User: The target is the flagellar protein FliT from Planctomycetota.

Target sequence: MDSKEDQNPFDQLEGLLEKQIQLATQNKYADVESITETTNSLVKQLSNKKPDDFKQKQERILQLYKKLDLILSAEKKLVKDQQQQADNVRKIINTYHIPSR

Starting minibinder: SEELQKLIDEAQEALEKAEEKVEKGEEVSLEDIEEVLDKLADAVNYIIKELEDPDSSGEAVMGFASVLSMLIIFILLLKARRLLERLAEREEEE

Computed backbone of the complex, before any changes:
């Protein structure tokens, strides 16, 4: 399928953002970074073009944002889990006055 | 949207503060990274509320602005993850 010719630019952008979301969910952030560079280039091209009626894409964009919210929640949980582990170690050190070697 | 721009600016500022610590050779904390993630989540939740509102306020967030905001949020998330990876590398060197 060679469907990349004259795709609506907003369709291309939506697809790139969806791919970024998919890769982030798979924890493949190096690939997310590579695609982000392409997405940024496409956004710059769109600054000169009138977007299509974005209402037909509103539900899809909302779903992408809801997935992004889940990605951020997972990252926050990882940070909170690491904070709690560090606090537990600190409690042990303080309780027994164990010098850090 | 002025509120969205404020939320994104706050996330950017939190990230820049953490990156300044790295530049000075100081230790980045998990609290520094949590602040960035909290601000990004605030921005995402604001956009979700705007997109779910059937009133015309979606016009302020819709179109190019919502796409640009997602791109910016991804860029900031990637930088926050690099800071997390830096913390993991420090532990590994021990």
């Amino acid at each position: 399928m060679d469907s990349k010719e004259d795709q609506n630019p907003f369709d291309q952008l939506e697809g790139l953002l969806e791919k970024q979301i998919q890769l982030a969910t798979q924890n493949k952030y190096a690939d997310v970074e590579s695609i982000t560079e392409t997405t940024n280039s496409l956004v710059k091209q769109l600054s000169n073009k009138k977007p299509d009626d974005f209402k037909q894409k509103q539900e899809r964009i909302l779903q992408l944002y809801k997935k992004l919210d889940l990605i951020l929640s997972a990252e926050k949980k990882l940070v909170k889990d690491q904070q709690q582990q560090a606090d537990n170690v600190r409690k042990i050190i303080n309780t027994y006055h164990i010098p850090s070697r | 949207s002025e509120e969205l721009q404020k939320l994104i600016d706050e996330a950017q500022e939190a990230l820049e503060k953490a990156e300044e610590k790295v530049e000075k050779g100081e230790e980045v904390s998990l609290e520094d990274i949590e602040e960035v993630l909290d601000k990004l989540a605030d921005a995402v939740n604001y956009i979700i509320k705007e997109l779910e509102d059937p009133d015309s306020s979606g016009e302020a967030v819709m179109g190019f602005a919502s796409v640009l905001s997602m791109l910016i949020i991804f860029i900031l998330l990637l930088k926050a993850r690099r800071l997390l990876e830096r913390l993991a590398e420090r532990e590994e060197e021990e």

Expert: All the structures and outcomes here are computed predictions about the interface, not measurements.

User: What happens in the first trial, with E to I at position 34, A to I at 41, F to L at 74 and L to T at 78?

Expert: Predicted affinity rises, and this design becomes the baseline. On binder helix 2, I34 trades a hydrogen bond to target Q83 for packing against V79 and K80, while I41 rests on target L72 and K76, which alanine only grazes. On helix 3, the smaller L74 keeps target Q20 and I21 but loses V32 and L68, and T78 keeps only target E33. The added hydrophobic packing may outweigh those losses, though no mutation is tested alone.

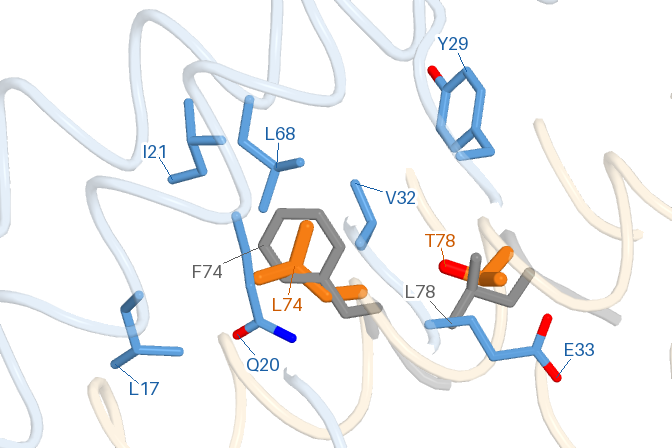
F to L at position 74 and L to T at 78, old side chains gray and new ones orange, with target residues including Q20, I21 and E33 in blue. Dashes in these pictures mark polar contacts in a single prediction; the text follows the consensus of the predictions, so the two can differ.

User: How about E to Y at position 31, L to Y at 37, L to I at 74 and R to H at 82?

Expert: The prediction is about level, so the baseline stays. The binder shifts, with its Y37 gaining target L72 and its I74 letting go of target Q20 and I21. Binder Y31 loses the hydrogen bond to target Q83, and position 82 remains marginal. Gains and losses may cancel.

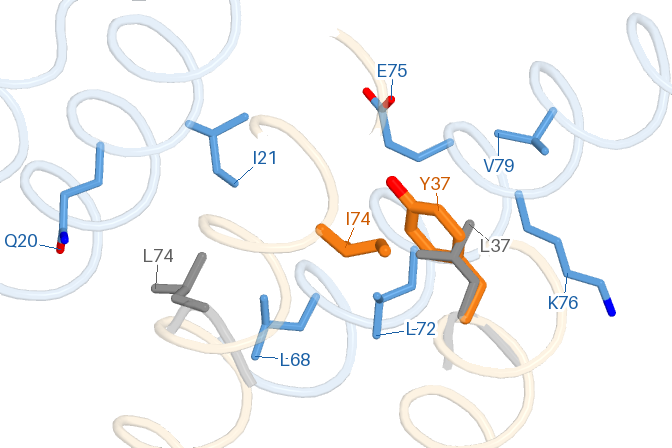
L to Y at position 37 and L to I at 74, with target Q20, I21, L72, E75 and K76.

User: And L to V at position 74 alone?

Expert: It is less likely to bind, by the model. Valine still meets target Q20 but no longer I21, and binder L71 loses target N40. The shorter side chain probably lacks leucine's reach.

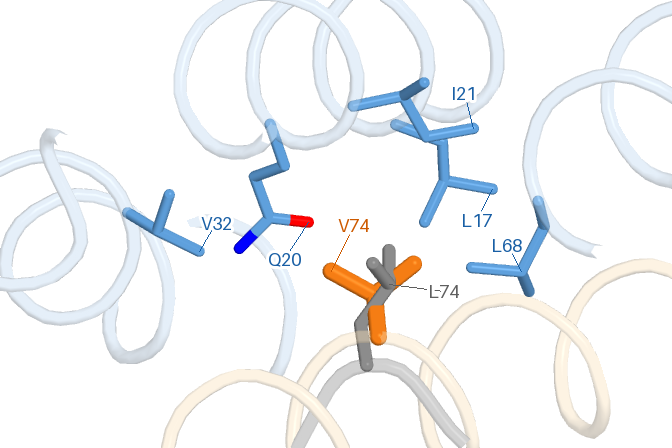
L to V at position 74, with target L17, Q20 and I21.

User: What about N to V at position 45, E to L at 52, S to E at 57 and A to W at 60?

Expert: Predicted affinity hardly moves, and the mutations are not kept. Unlike alanine, binder W60 lies against target F10, F54 and the loop from N48 to P51, hydrogen bonding to the N48 backbone. Binder L52, however, gives up the salt bridge to target K66, which may offset that gain. Binder V45 and E57 make no lasting contact.

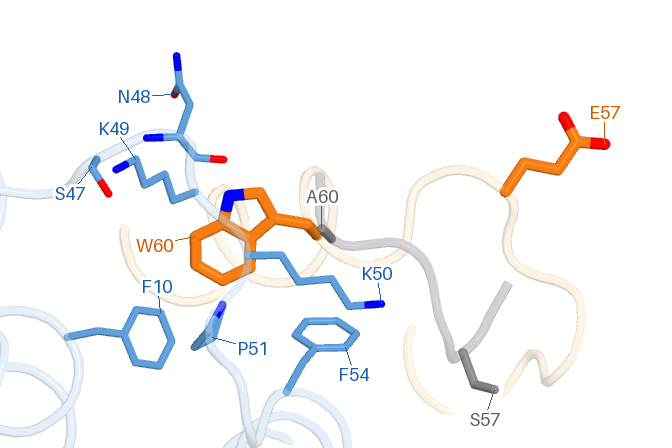
A to W at position 60 and S to E at 57, with target F10, N48, P51 and F54.

User: How does the binder fare with L to F at position 51, V to I at 67, I to S at 75 and L to E at 84?

Expert: It comes out behind in the prediction. Binder F51 adds target I61, but I67 leaves target F10 and L13 for L68. Binder S75 exchanges target T36 for Y29, and E84 loses leucine's packing against target E75 and V79. Lost hydrophobic contact is a plausible cause, though the blame cannot be divided.

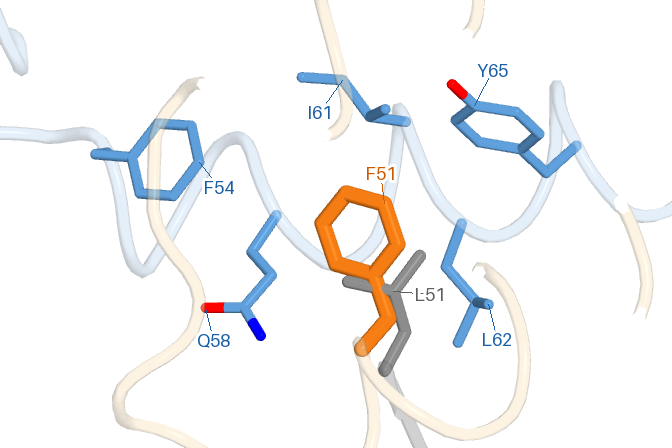
L to F at position 51, with target Q58, I61, L62 and Y65.

User: What of L to R at position 37, I to K at 48, L to F at 51 and L to G at 71?

Expert: Predicted affinity falls sharply, and the model cannot place the binder reliably, so there are no new contacts to interpret. In the baseline, binder I48 and L51 cover target L62 and Y65, L37 meets target E75 and K76, and L71 sits against target L17 and V43. Adding charges to this face while removing a side chain probably disrupts the packing.

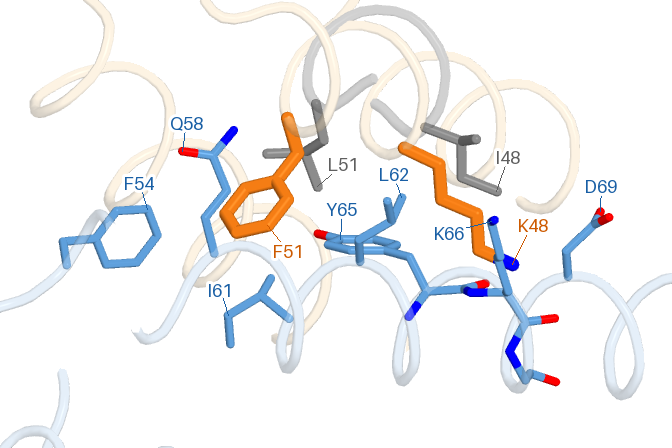
L to F at position 51 and I to K at 48, overlaid on the baseline pose, with target L62, Y65 and K66.

User: And A to D at position 60 with S to N at 66?

Expert: The design is about as likely to bind, by the model, and the baseline stands. Binder N66 retains the backbone hydrogen bond with target Y65, while D60 only brushes target F54. Binder L51 slips off target Y65, but little else changes.

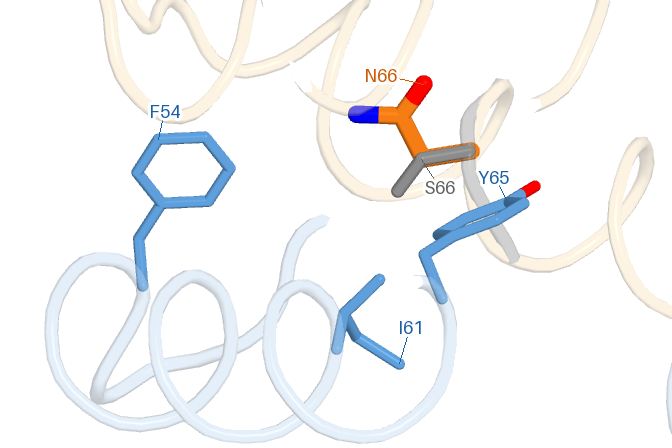
S to N at position 66, with target F54, I61 and Y65.

User: What does E to V at position 52 do?

Expert: Predicted affinity falls. Binder E52 leans on target L62 and forms a salt bridge with K66, and valine does neither. Glutamate's length and negative charge both seem useful here.

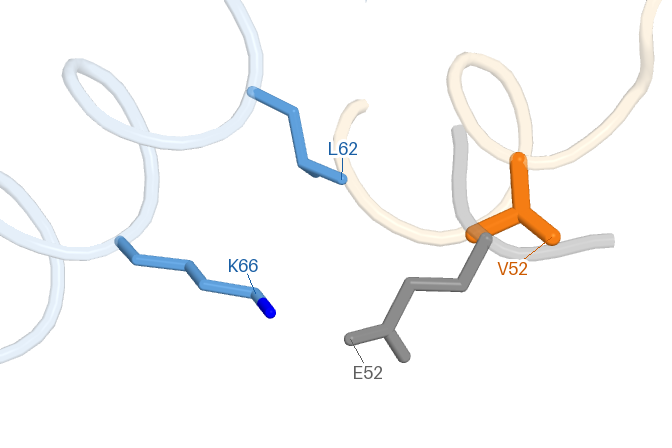
E to V at position 52, with target L62 and K66.

User: How about L to Y at position 51 with L to A at 74?

Expert: This pair comes out behind in the prediction. Binder Y51 gains target I61 but loses the backbone hydrogen bond with Q58, and A74 no longer reaches target Q20 or I21. The pose moves, and binder E52 loses its salt bridge. The loss at 74 echoes the valine trial, although tyrosine may contribute.

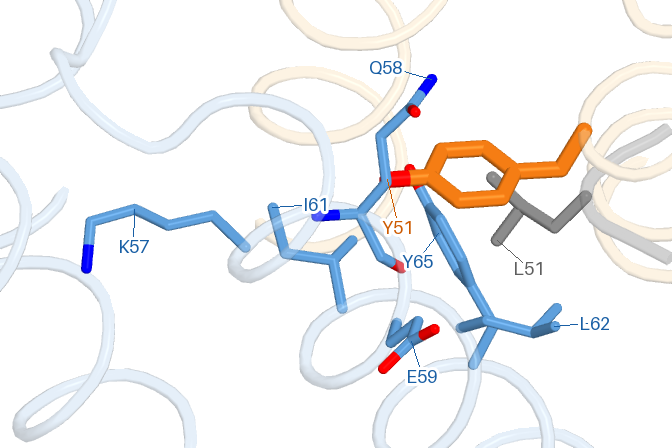
L to Y at position 51, with target Q58, I61, L62 and Y65.

User: What follows from S to V at position 66 and R to E at 81?

Expert: By the model, the design is less likely to bind. Binder R81 hydrogen bonds to target N27, lies against Y29 and pairs with E75, and glutamate keeps none of this. Binder V66 loses the backbone hydrogen bond with target Y65 as the pose changes. An acid near target E75 may be repelled, but this trial does not isolate that effect.

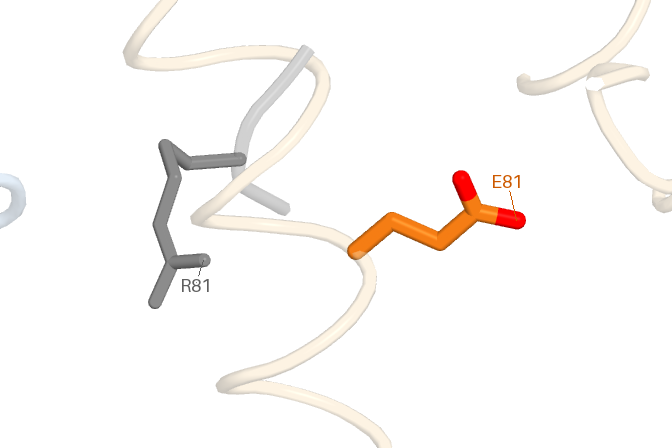
R to E at position 81, with the old binder overlaid on the new pose and no target residue near enough to draw.

User: And I to L at position 48, S to R at 66, I to V at 73 and L to I at 77?

Expert: It comes out far behind in the prediction. The binder repositions, and its L48 loses target L62. Binder R66, V73 and I77 all disengage, giving up target Y65, L68, and Y29 with L72, respectively. Even conservative swaps may spoil a close fit, though the bulky, charged arginine could also be responsible.

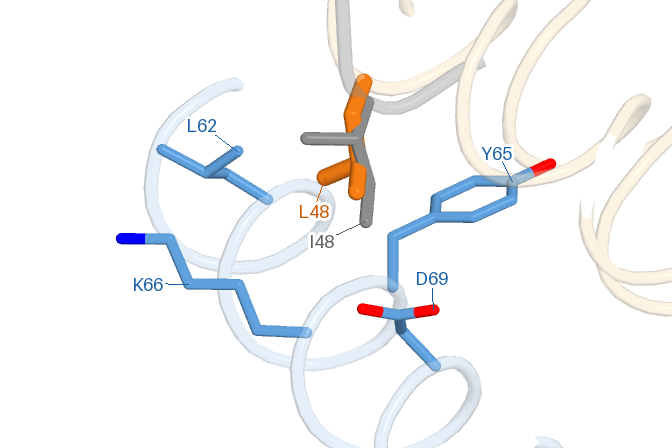
I to L at position 48, with target L62, Y65, K66 and D69.

User: What about L to I at position 30 with I to F at 73?

Expert: Predicted affinity falls. Binder I30 holds target V79 and Q83 but loses Q82. Where binder I73 sits against target L68, phenylalanine only skims L68 and Y65, suggesting that the ring fits poorly.

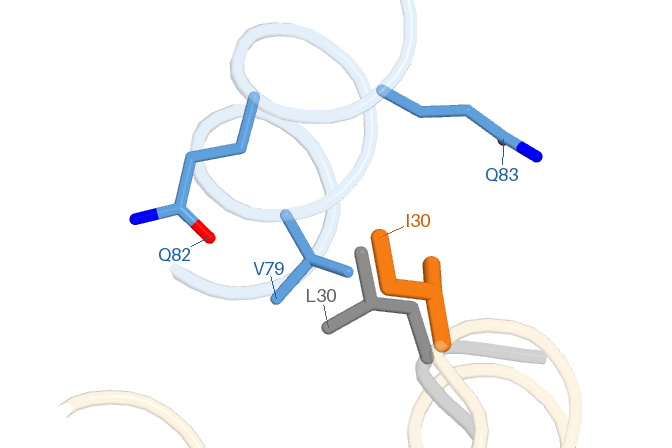
L to I at position 30, with target V79, Q82 and Q83.

User: How does L to Q at position 71 fare?

Expert: It is more likely to bind, by the model, and becomes the baseline. Glutamine preserves leucine's packing against target L17, T39 and V43 while adding hydrogen bonds to T39 and N40. Binder L68 also picks up target V43. This patch is partly polar, so an amide tip probably suits it better than hydrocarbon alone.

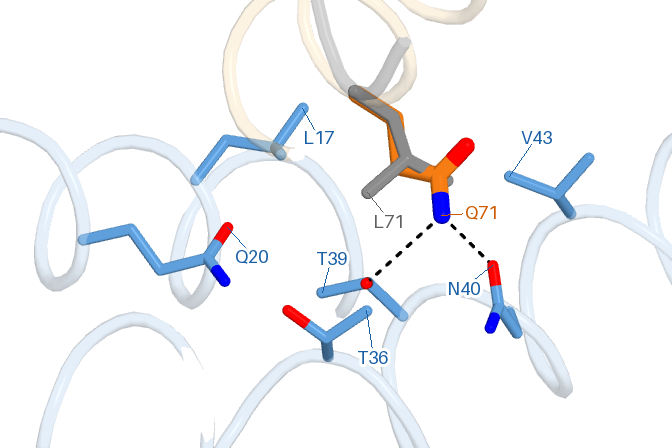
L to Q at position 71, with target L17, T39, N40 and V43.

User: What about G to L at position 63 with F to K at 64?

Expert: The pair comes out ahead in the prediction, and both mutations join the baseline. Glycine scarcely meets target F54, whereas binder L63 nestles among target F10, P51, F54, K57, Q58 and I61. Binder K64 gives up target P51 but runs along L46, S47 and N48, hydrogen bonding to N48 and the L46 backbone. Filling a largely hydrophobic hollow and engaging the loop could each help.

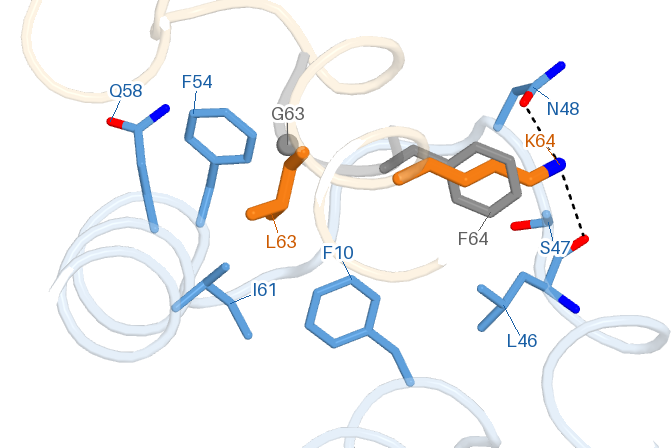
F to K at position 64 and G to L at 63, with target F10, L46, N48, F54 and I61.

User: And I to W at position 73?

Expert: Predicted affinity falls steeply. Tryptophan still touches target L68, but binder E31, L51 and L63 lose their respective contacts with target Q83, Y65 and Q58. The large ring may strain the wider fit, although these losses do not fully explain the size of the drop.

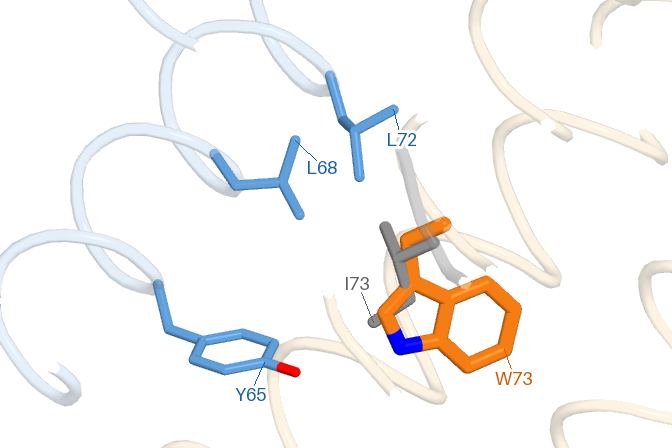
I to W at position 73, with target Y65, L68 and L72.

User: What happens with L to D at position 30 and I to V at 47?

Expert: The prediction is roughly a tie, so the baseline stays. Binder D30 keeps target V79 and Q83 while losing Q82. Binder V47 still meets target Y65, although L51 no longer does. Both mutated positions appear to have some latitude.

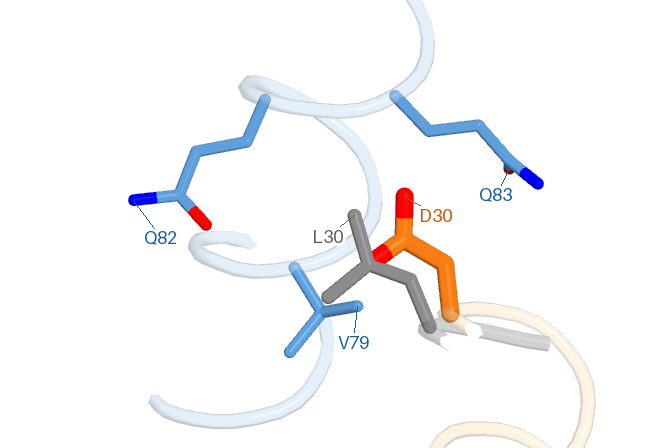
L to D at position 30, with target V79, Q82 and Q83.

User: How about K to Q at position 64?

Expert: Predicted affinity is essentially unchanged, and lysine stays. Glutamine touches only target L46, without lysine's hydrogen bonds to the loop. Those bonds therefore seem dispensable, which points to binder L63 as the likelier source of the earlier gain.

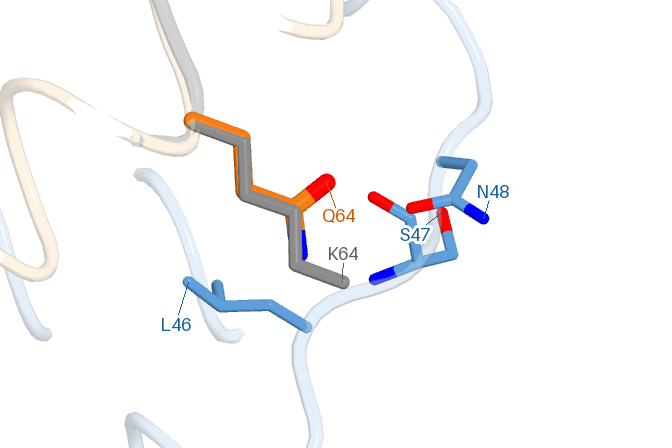
K to Q at position 64, with target L46, S47 and N48.

User: And I to F at position 47, I to L at 48, A to P at 60 and V to F at 67?

Expert: The design is far less likely to bind, by the model. The pose changes and every mutated residue disengages: 47 and 48 from the surface around target Y65, 60 from target K50, and 67 from target F10, L13 and I61. The rings may crowd the interface and proline may disturb helix 3, but their effects cannot be separated.

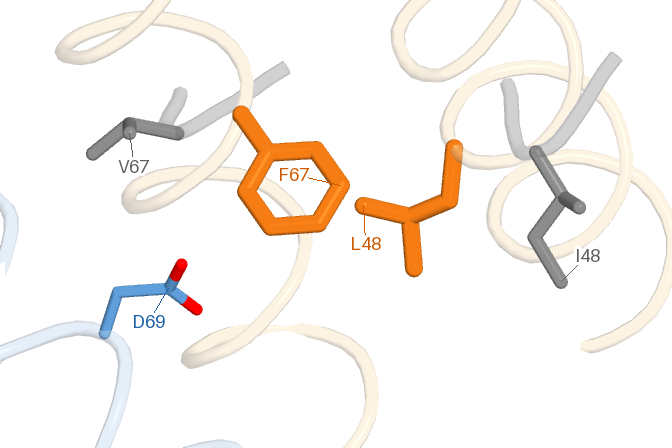
V to F at position 67 and I to L at 48, with the old binder overlaid on the new pose and target D69 drawn.

User: Which design is best overall?

Expert: The baseline carrying I34, I41, L63, K64, Q71, L74 and T78 comes out far ahead of the start in the prediction, with a confidently modelled interface.

Final sequence: SEELQKLIDEAQEALEKAEEKVEKGEEVSLEDIIEVLDKLIDAVNYIIKELEDPDSSGEAVMLKASVLSMQIILILLTKARRLLERLAEREEEE

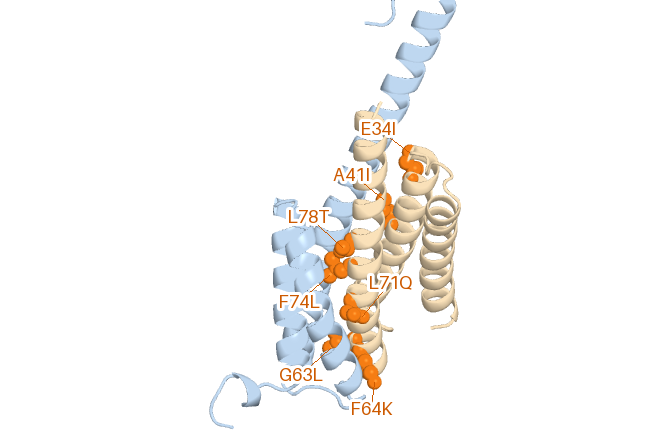
The whole final complex, with the target pale blue, the binder pale orange and side chains that differ from the start as orange spheres.

User: What does this target want from a binder?

Expert: The predictions favor two helices presenting a mostly aliphatic face. On binder helix 2, I34, L37, I41, V44, I48 and L51 follow the target helix from L62 to K80. On helix 3, L63 and V67 fill the region around target F10 and I61, M70 and L74 cover target I21, and I73 and L77 meet target L68 and L72.

Polar side chains are favored where they have partners: binder Q71 by target T39 and N40, E52 opposite target K66, and probably R81 opposite target E75. Binder position 64 accepts either lysine or glutamine.

The clearest things to avoid are tryptophan at binder position 73 and valine at 52 or 74. Combined mutations also argue, less directly, against phenylalanine at 73, aromatic rings at 51, bulkier residues at 67, an acid at 81, glycine at 71 and positive charges at 37, 48 or 66.